The target was thioredoxin from Bacteroidota: MALEITDANFEELVLKSDKPVLIDFWAEWCGPCRMVGPVVEELAKEYDGKAVIGKVNVDLNSGISAKYGIRNIPTLLYFKNGEVVDKQVGVVPKSALAAKLDAQM

The starting antibody Fv, numbered sequentially along each chain, was: VH: QVQLVQSGAEVKKPGASVKVSCKAFGYSFTKSYMHWVRQAPGQGLEWVGWINFETDNTRYAQKFQGRVTMTRDTSISTAYMELSRLRSDDTAVYYCARGGPGPLVNVFDYWGQGTMVTVSS VL: DIQMTQSPSSVSASVGDRVTIACQASQSVYNLLNWYQQRPGKAPQLLIYKASTLQSGVPSRFSGSGSGTDFTLTINSLQPEDFATYYCQQEYSERLTFGGGTKLEIK

Every structure and effect described here was predicted, and none rests on a binding measurement.

## Round 1: G102R and E91Y

Together, heavy-chain G102R and light-chain E91Y were predicted to weaken binding greatly. Gly102, in CDR-H3, had only grazed target Glu28 and Arg34, while Glu91, in CDR-L3, had formed a salt bridge with that arginine. The variant could not be placed reliably on the target. Either the lost charge pair or the bulk added at the glycine could have been responsible, and the starting sequence remained the working design.

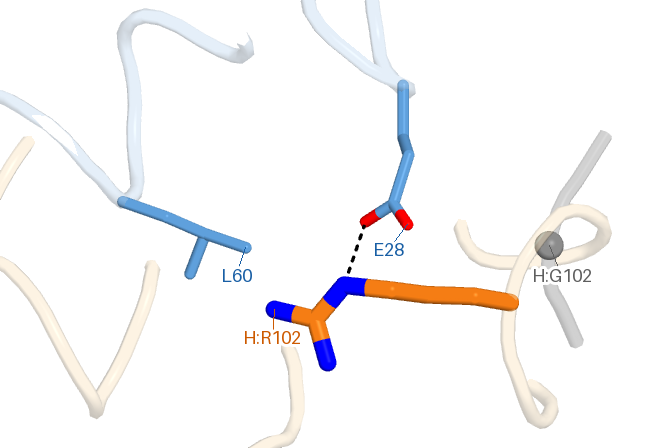
Heavy-chain G102R with target Glu28 and Leu60, showing the old side chain in gray, the new one in orange and the target's residues in blue. The close-ups each come from a single predicted structure, whose polar contacts are dashed; the text counts only contacts that most of the models share.

## Round 2: N52K

Heavy-chain N52K, in CDR-H2, left predicted binding about the same. Asn52 had made only glancing contact with target Asp59, whereas the lysine formed salt bridges with both Glu28 and Asp59 of the target. The cost of desolvating and ordering a flexible charged side chain may have cancelled the gain. The mutation was not kept.

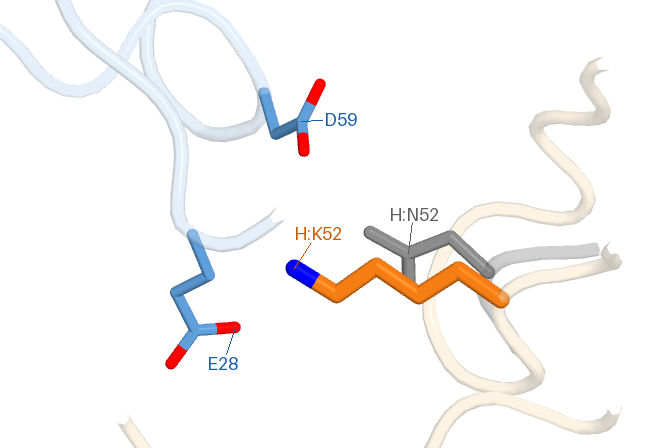
Heavy-chain N52K with target Glu28 and Asp59.

## Round 3: N106D

With heavy-chain N106D, the Fv was predicted to bind far more weakly. Asn106, in CDR-H3, had made a hydrogen bond to the backbone of target Trp29, and the variant had no dependable binding geometry. Aspartate has nearly the same shape but cannot donate a hydrogen bond, and its charge may have been costly so close to the target backbone.

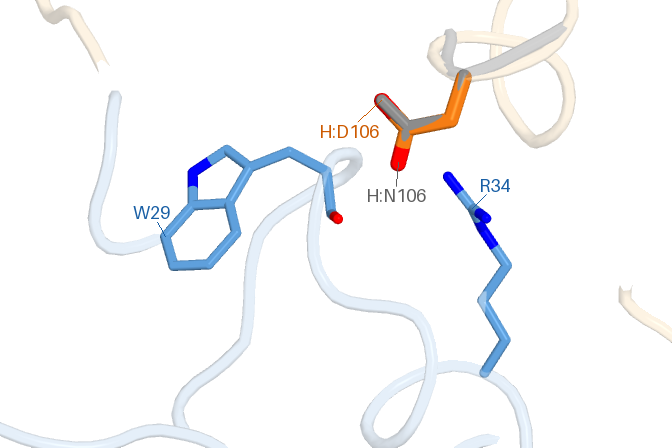
Heavy-chain N106D, laid onto the earlier design's pose, with target Trp29 and Arg34.

## Round 4: V105N

The neighboring heavy-chain mutation V105N was predicted to weaken binding severely. Val105 had rested against target Glu28, and no convincing complex emerged with asparagine. Although glutamate ends in a charge, its stem is hydrocarbon, which a compact nonpolar side chain probably suited better than an amide did.

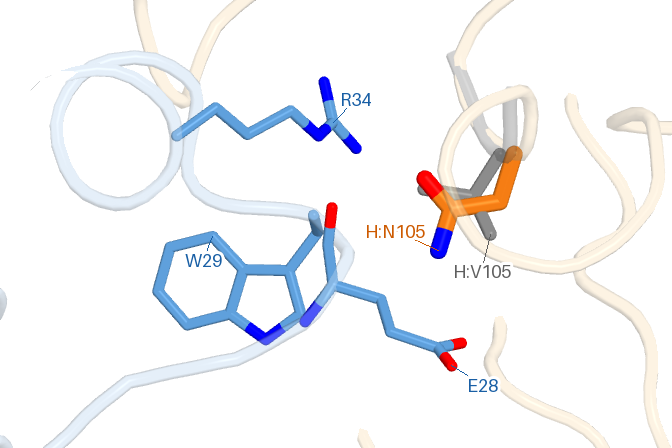
Heavy-chain V105N, superimposed on the earlier design's pose, with target Glu28, Trp29 and Arg34.

## Round 5: Y92F and E94D

Light-chain Y92F and E94D, both in CDR-L3, made little difference to predicted binding. Tyr92 had lain against target Gly31 and Pro32, and phenylalanine retained the proline contact. Asp94 met target Trp29 as the longer glutamate had. The pair preserved an aromatic ring and an acid, which may explain the tolerance, but neither mutation was carried forward.

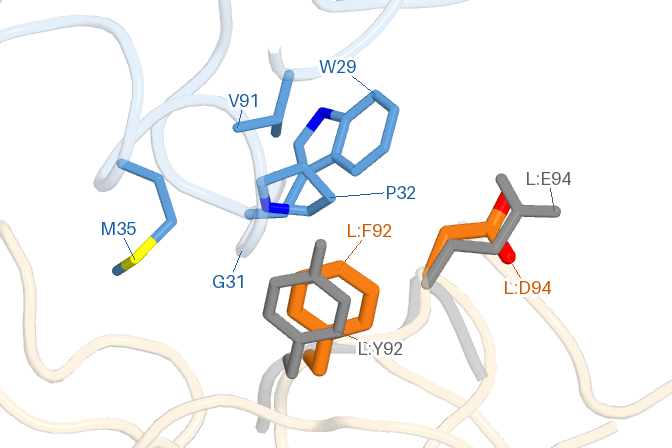
Light-chain Y92F and E94D with target Trp29, Gly31, Pro32, Met35 and Val91.

## Round 6: N106T

Heavy-chain N106T was predicted to strengthen binding. In place of the asparagine's hydrogen bond to the backbone of target Trp29, threonine packed against that residue and hydrogen-bonded to target Arg34. The original bond was therefore replaceable. Unlike aspartate, threonine offered a neutral polar group together with a methyl group, a plausible match for a site between an arginine and a tryptophan. This variant became the working design.

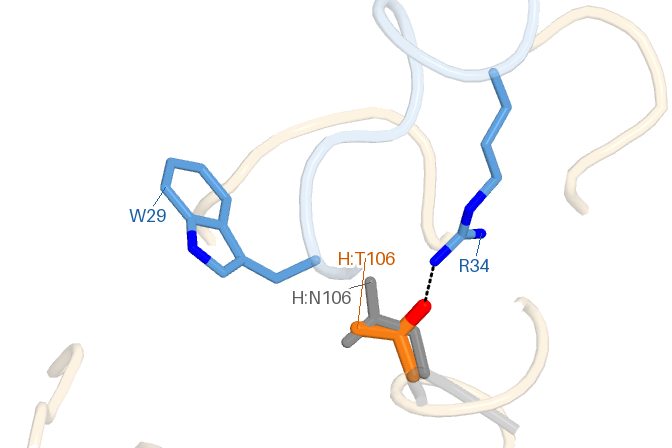
Heavy-chain N106T with target Trp29 and Arg34.

## Round 7: E91Y

Carrying light-chain E91Y as its only new mutation, the Fv was predicted to bind much more weakly than the working design. Tyrosine could not supply the salt bridge to target Arg34, and no reliable pose was found. The loss in round 1 thus need not have involved the heavy chain, and an acid facing this helical arginine appeared important.

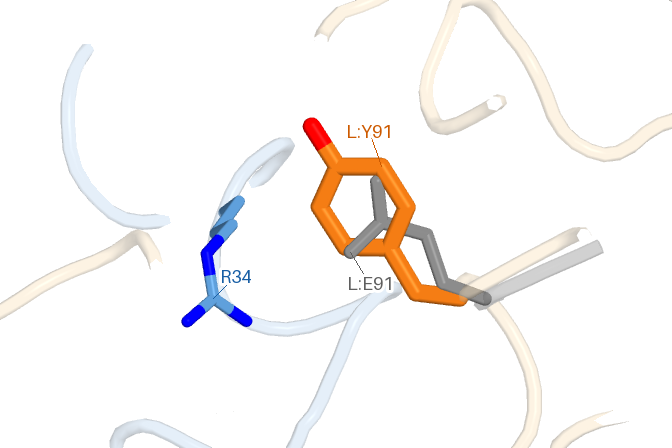
Light-chain E91Y with target Arg34.

## Round 8: R59K and Y92R

Combining heavy-chain R59K with light-chain Y92R was predicted to weaken binding. Arg59 had leaned on target Trp29, but lysine found no lasting contact. In the working design, Tyr92 had covered target Gly31 and Pro32 and shared a backbone hydrogen bond with the glycine; arginine kept only the proline contact. Light-chain Leu32 also exchanged its contact with target Met35 for one with Pro32. Both mutations gave up interactions, so neither could be blamed alone.

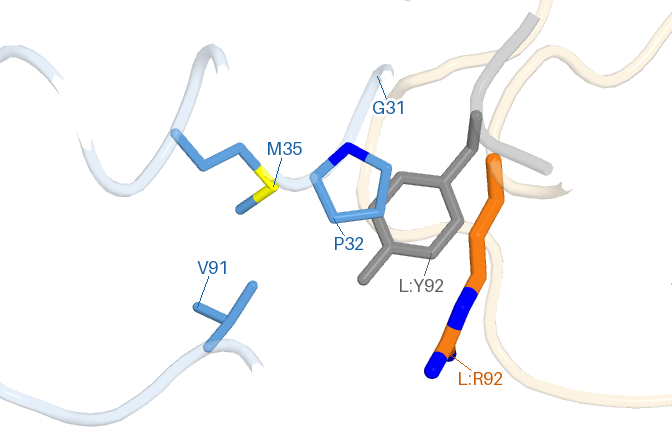
Light-chain Y92R with target Gly31, Pro32, Met35 and Val91.

## Round 9: Y30D

Light-chain Y30D, in CDR-L1, was predicted to weaken binding sharply. Tyr30 had lain against Met35 on the target helix, and the variant gave no trustworthy arrangement. Aromatic rings pair well with methionine's polarizable side chain, and a short, charged aspartate was probably a poor cover for that surface.

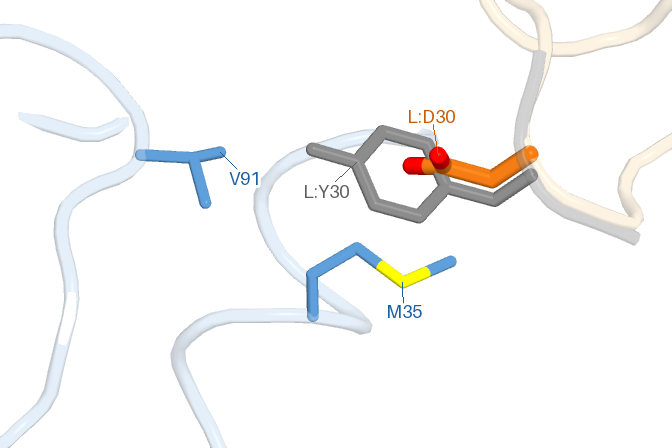
Light-chain Y30D with target Met35 and Val91.

## Round 10: Y92F

On its own, light-chain Y92F was predicted to leave binding essentially unchanged. Phenylalanine preserved both the packing against target Gly31 and Pro32 and the backbone hydrogen bond to the glycine. The tyrosine hydroxyl appeared dispensable, but the working design kept Tyr92.

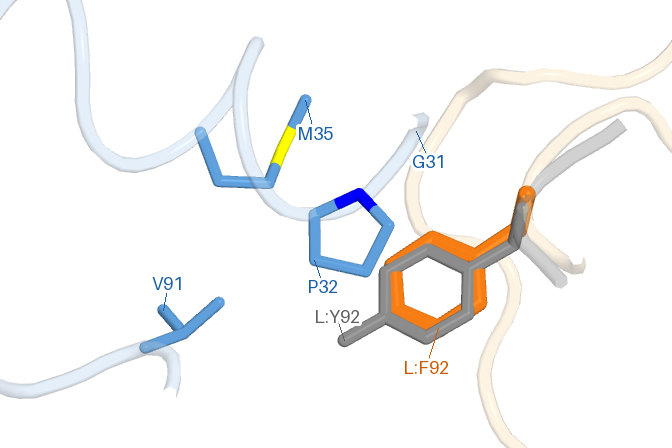
Light-chain Y92F with target Gly31, Pro32, Met35 and Val91.

## Round 11: Y33F

The heavy-chain Y33F variant was predicted to bind about as tightly as the working design. This CDR-H1 tyrosine had hydrogen-bonded to target Asp59 in the starting complex, but by now it only packed against target Trp29. Phenylalanine did the same, suggesting that the ring was sufficient in this setting. The mutation was not adopted.

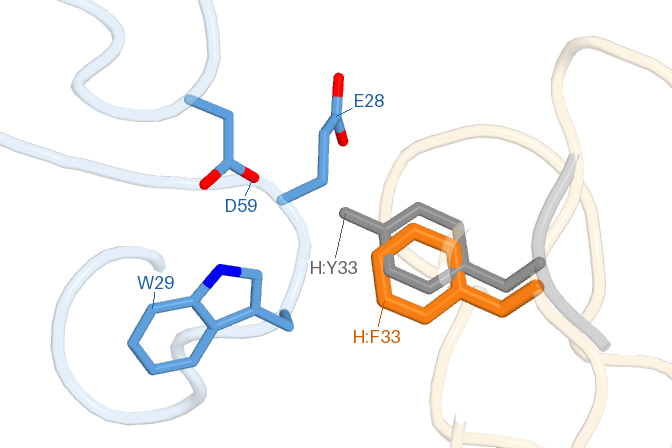
Heavy-chain Y33F with target Glu28, Trp29 and Asp59.

## Round 12: F29V

With heavy-chain F29V, also in CDR-H1, the Fv was predicted to bind more tightly. Neither phenylalanine nor valine made a persistent contact with the target, so the contacts did not explain the gain. An effect on the shape of the loop was possible but not shown. Val29 joined Thr106 in the heavy chain of the working design.

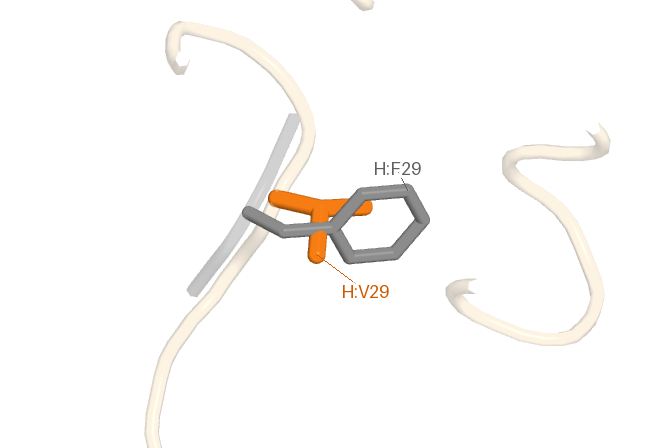
Heavy-chain F29V, with no target residue close enough to be drawn.

## Round 13: L32F

Light-chain L32F, in CDR-L1, was predicted to weaken binding greatly. Leu32 had sat against target Gly31 and Met35, and phenylalanine reached Arg34 as well. Elsewhere, heavy-chain Thr55 gained a contact with target Asp59, while light-chain Tyr92 lost its packing against target Gly31. The rigid ring may have crowded the helix and disturbed neighboring interactions, even though it touched more of the target.

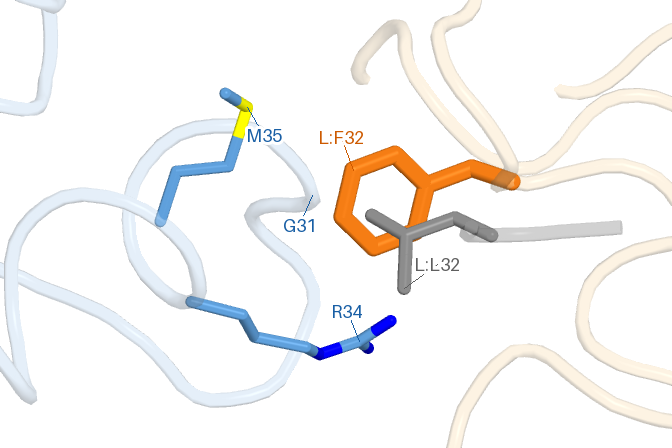
Light-chain L32F with target Gly31, Arg34 and Met35.

## Round 14: N52S and L32Y

The variant bearing heavy-chain N52S and light-chain L32Y was predicted to bind far more weakly. It had no well-defined pose from which to read new contacts. Asn52 had merely brushed target Asp59, whereas Leu32 had fitted against target Gly31 and Met35. The preceding round made the aromatic ring the likelier cause, although the serine's effect was not isolated.

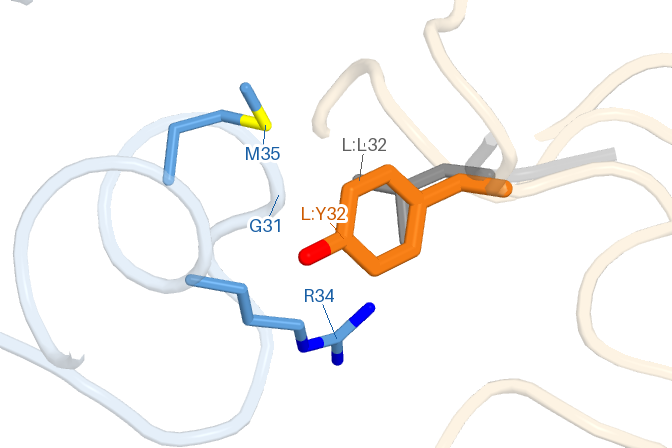
Light-chain L32Y with target Gly31, Arg34 and Met35.

## Round 15: E94Y

Light-chain E94Y was predicted to weaken binding. Tyrosine lay against target Trp29 as glutamate had, and new contacts appeared between heavy-chain Thr55 and target Asp59 and between heavy-chain Val105 and target Trp29. These changes did not account for the loss. Given the tolerance of aspartate in round 5, the position may have preferred a smaller or acidic side chain.

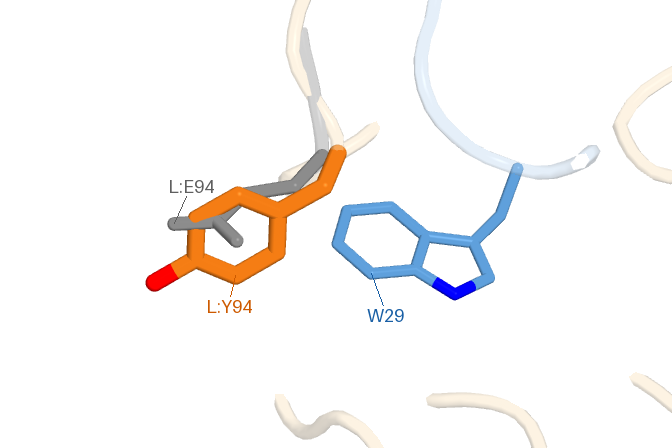
Light-chain E94Y with target Trp29.

## Round 16: N57L and L32M

Heavy-chain N57L and light-chain L32M were jointly predicted to strengthen binding. In CDR-H2, Leu57 packed against target Asp59, which the asparagine had scarcely reached in the working design. Met32 kept the contacts with target Gly31 and Met35, perhaps because a flexible chain could adapt where rings could not. Heavy-chain Tyr33 also gained packing and a hydrogen bond with target Glu28. Both mutations entered the working design, their separate contributions unresolved.

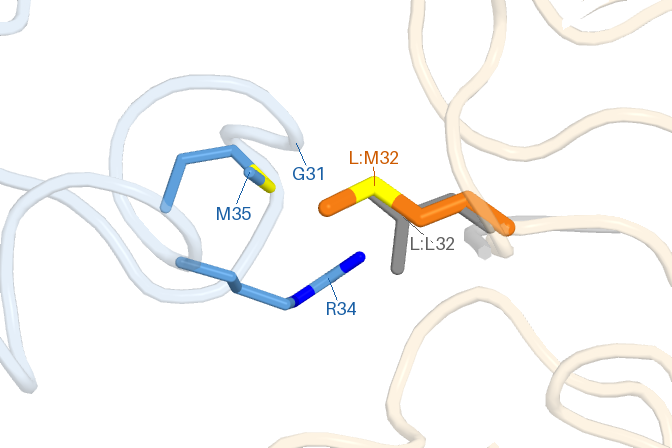
Light-chain L32M with target Gly31, Arg34 and Met35.

## Round 17: Y33R

After heavy-chain Y33R, the Fv was predicted to bind much more weakly. Tyr33 had contacted target Glu28 and Trp29 and hydrogen-bonded to the glutamate, and the arginine variant could not be positioned with confidence. Any attraction to the nearby acids apparently failed to make up for the missing aromatic ring.

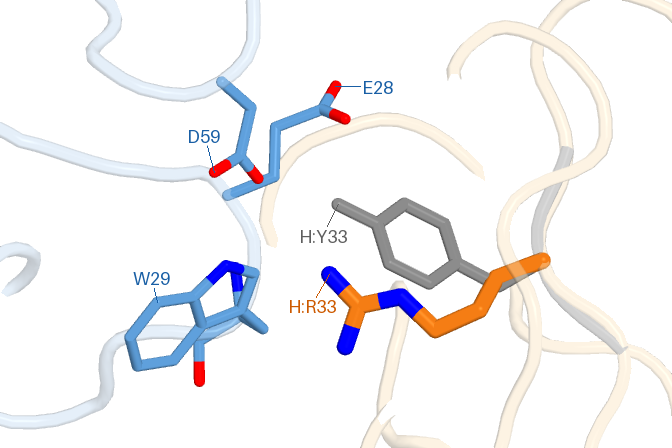
Heavy-chain Y33R, laid onto the earlier design's pose, with target Glu28, Trp29 and Asp59.

## Round 18: Y33L

Heavy-chain Y33L was predicted to weaken binding severely. Leucine lost the contacts with target Glu28 and only skimmed Trp29. Heavy-chain Arg59 and light-chain Glu94 also lost that tryptophan, while heavy-chain Leu57 and Val105 came against it. At target Asp59, a hydrogen bond from heavy-chain Asn52 replaced the packing of Leu57. Since phenylalanine had been tolerated earlier, this rearrangement suggested that the site needed a flat aromatic face and that hydrophobicity alone was insufficient.

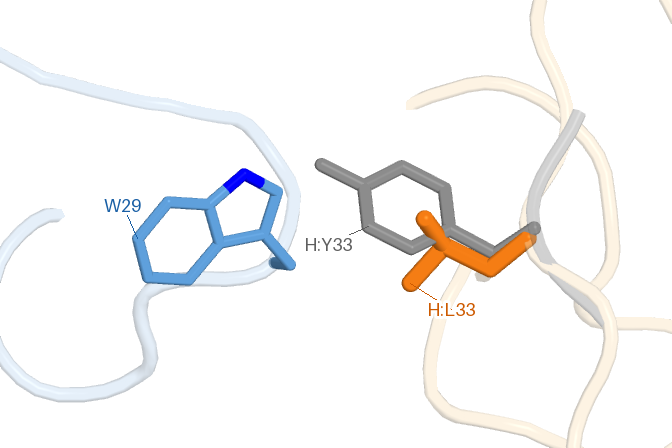
Heavy-chain Y33L, with the old binder laid onto the new pose, beside target Trp29.

## The resulting design

The best design was that of round 16, which carried heavy-chain F29V, N57L and N106T and light-chain L32M. Its interface was modelled with confidence, and it was predicted to bind far more tightly than the starting Fv.

Its sequence was: VH: QVQLVQSGAEVKKPGASVKVSCKAFGYSVTKSYMHWVRQAPGQGLEWVGWINFETDLTRYAQKFQGRVTMTRDTSISTAYMELSRLRSDDTAVYYCARGGPGPLVTVFDYWGQGTMVTVSS VL: DIQMTQSPSSVSASVGDRVTIACQASQSVYNMLNWYQQRPGKAPQLLIYKASTLQSGVPSRFSGSGSGTDFTLTINSLQPEDFATYYCQQEYSERLTFGGGTKLEIK

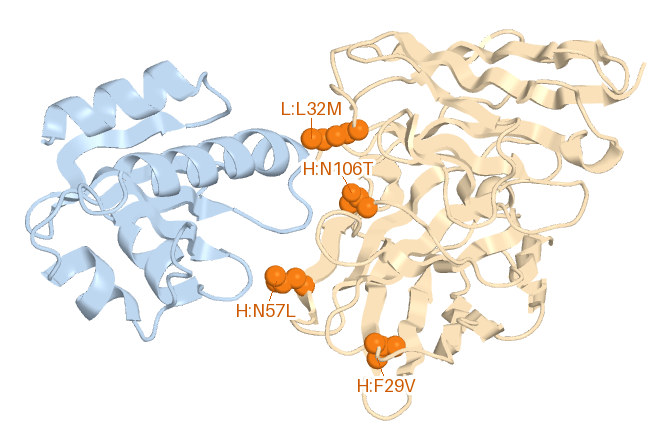
The whole final complex, with the target in pale blue, the binder in pale orange and the side chains that differ from the start as orange spheres.

## What the predictions favored

Around the target loop bearing Glu28 and Trp29, the predictions favored an aromatic ring at heavy-chain position 33 and the compact, nonpolar heavy-chain Val105. Heavy-chain Trp50 and Arg59 and an acid at light-chain position 94 completed the packing around the tryptophan. Target Arg34 was best served by a salt bridge from light-chain Glu91, with hydrogen bonds from the neutral heavy-chain Thr106 and the backbone of heavy-chain Pro103.

Along the target's helical Gly31, Pro32 and Met35, the preferred light-chain residues were aromatic at positions 30 and 92 and leucine or methionine at position 32. Heavy-chain Leu57, beside target Asp59, was favored in combination with that methionine, and heavy-chain Val29 helped without any steady contact.

The predictions argued against rings at light-chain positions 32, 91 and 94, aspartate at light-chain position 30 or heavy-chain position 106, asparagine at heavy-chain position 105, and loss of the ring at heavy-chain position 33. They also disfavored heavy-chain R59K paired with light-chain Y92R. Added salt bridges or extra contacts did not by themselves ensure tighter predicted binding.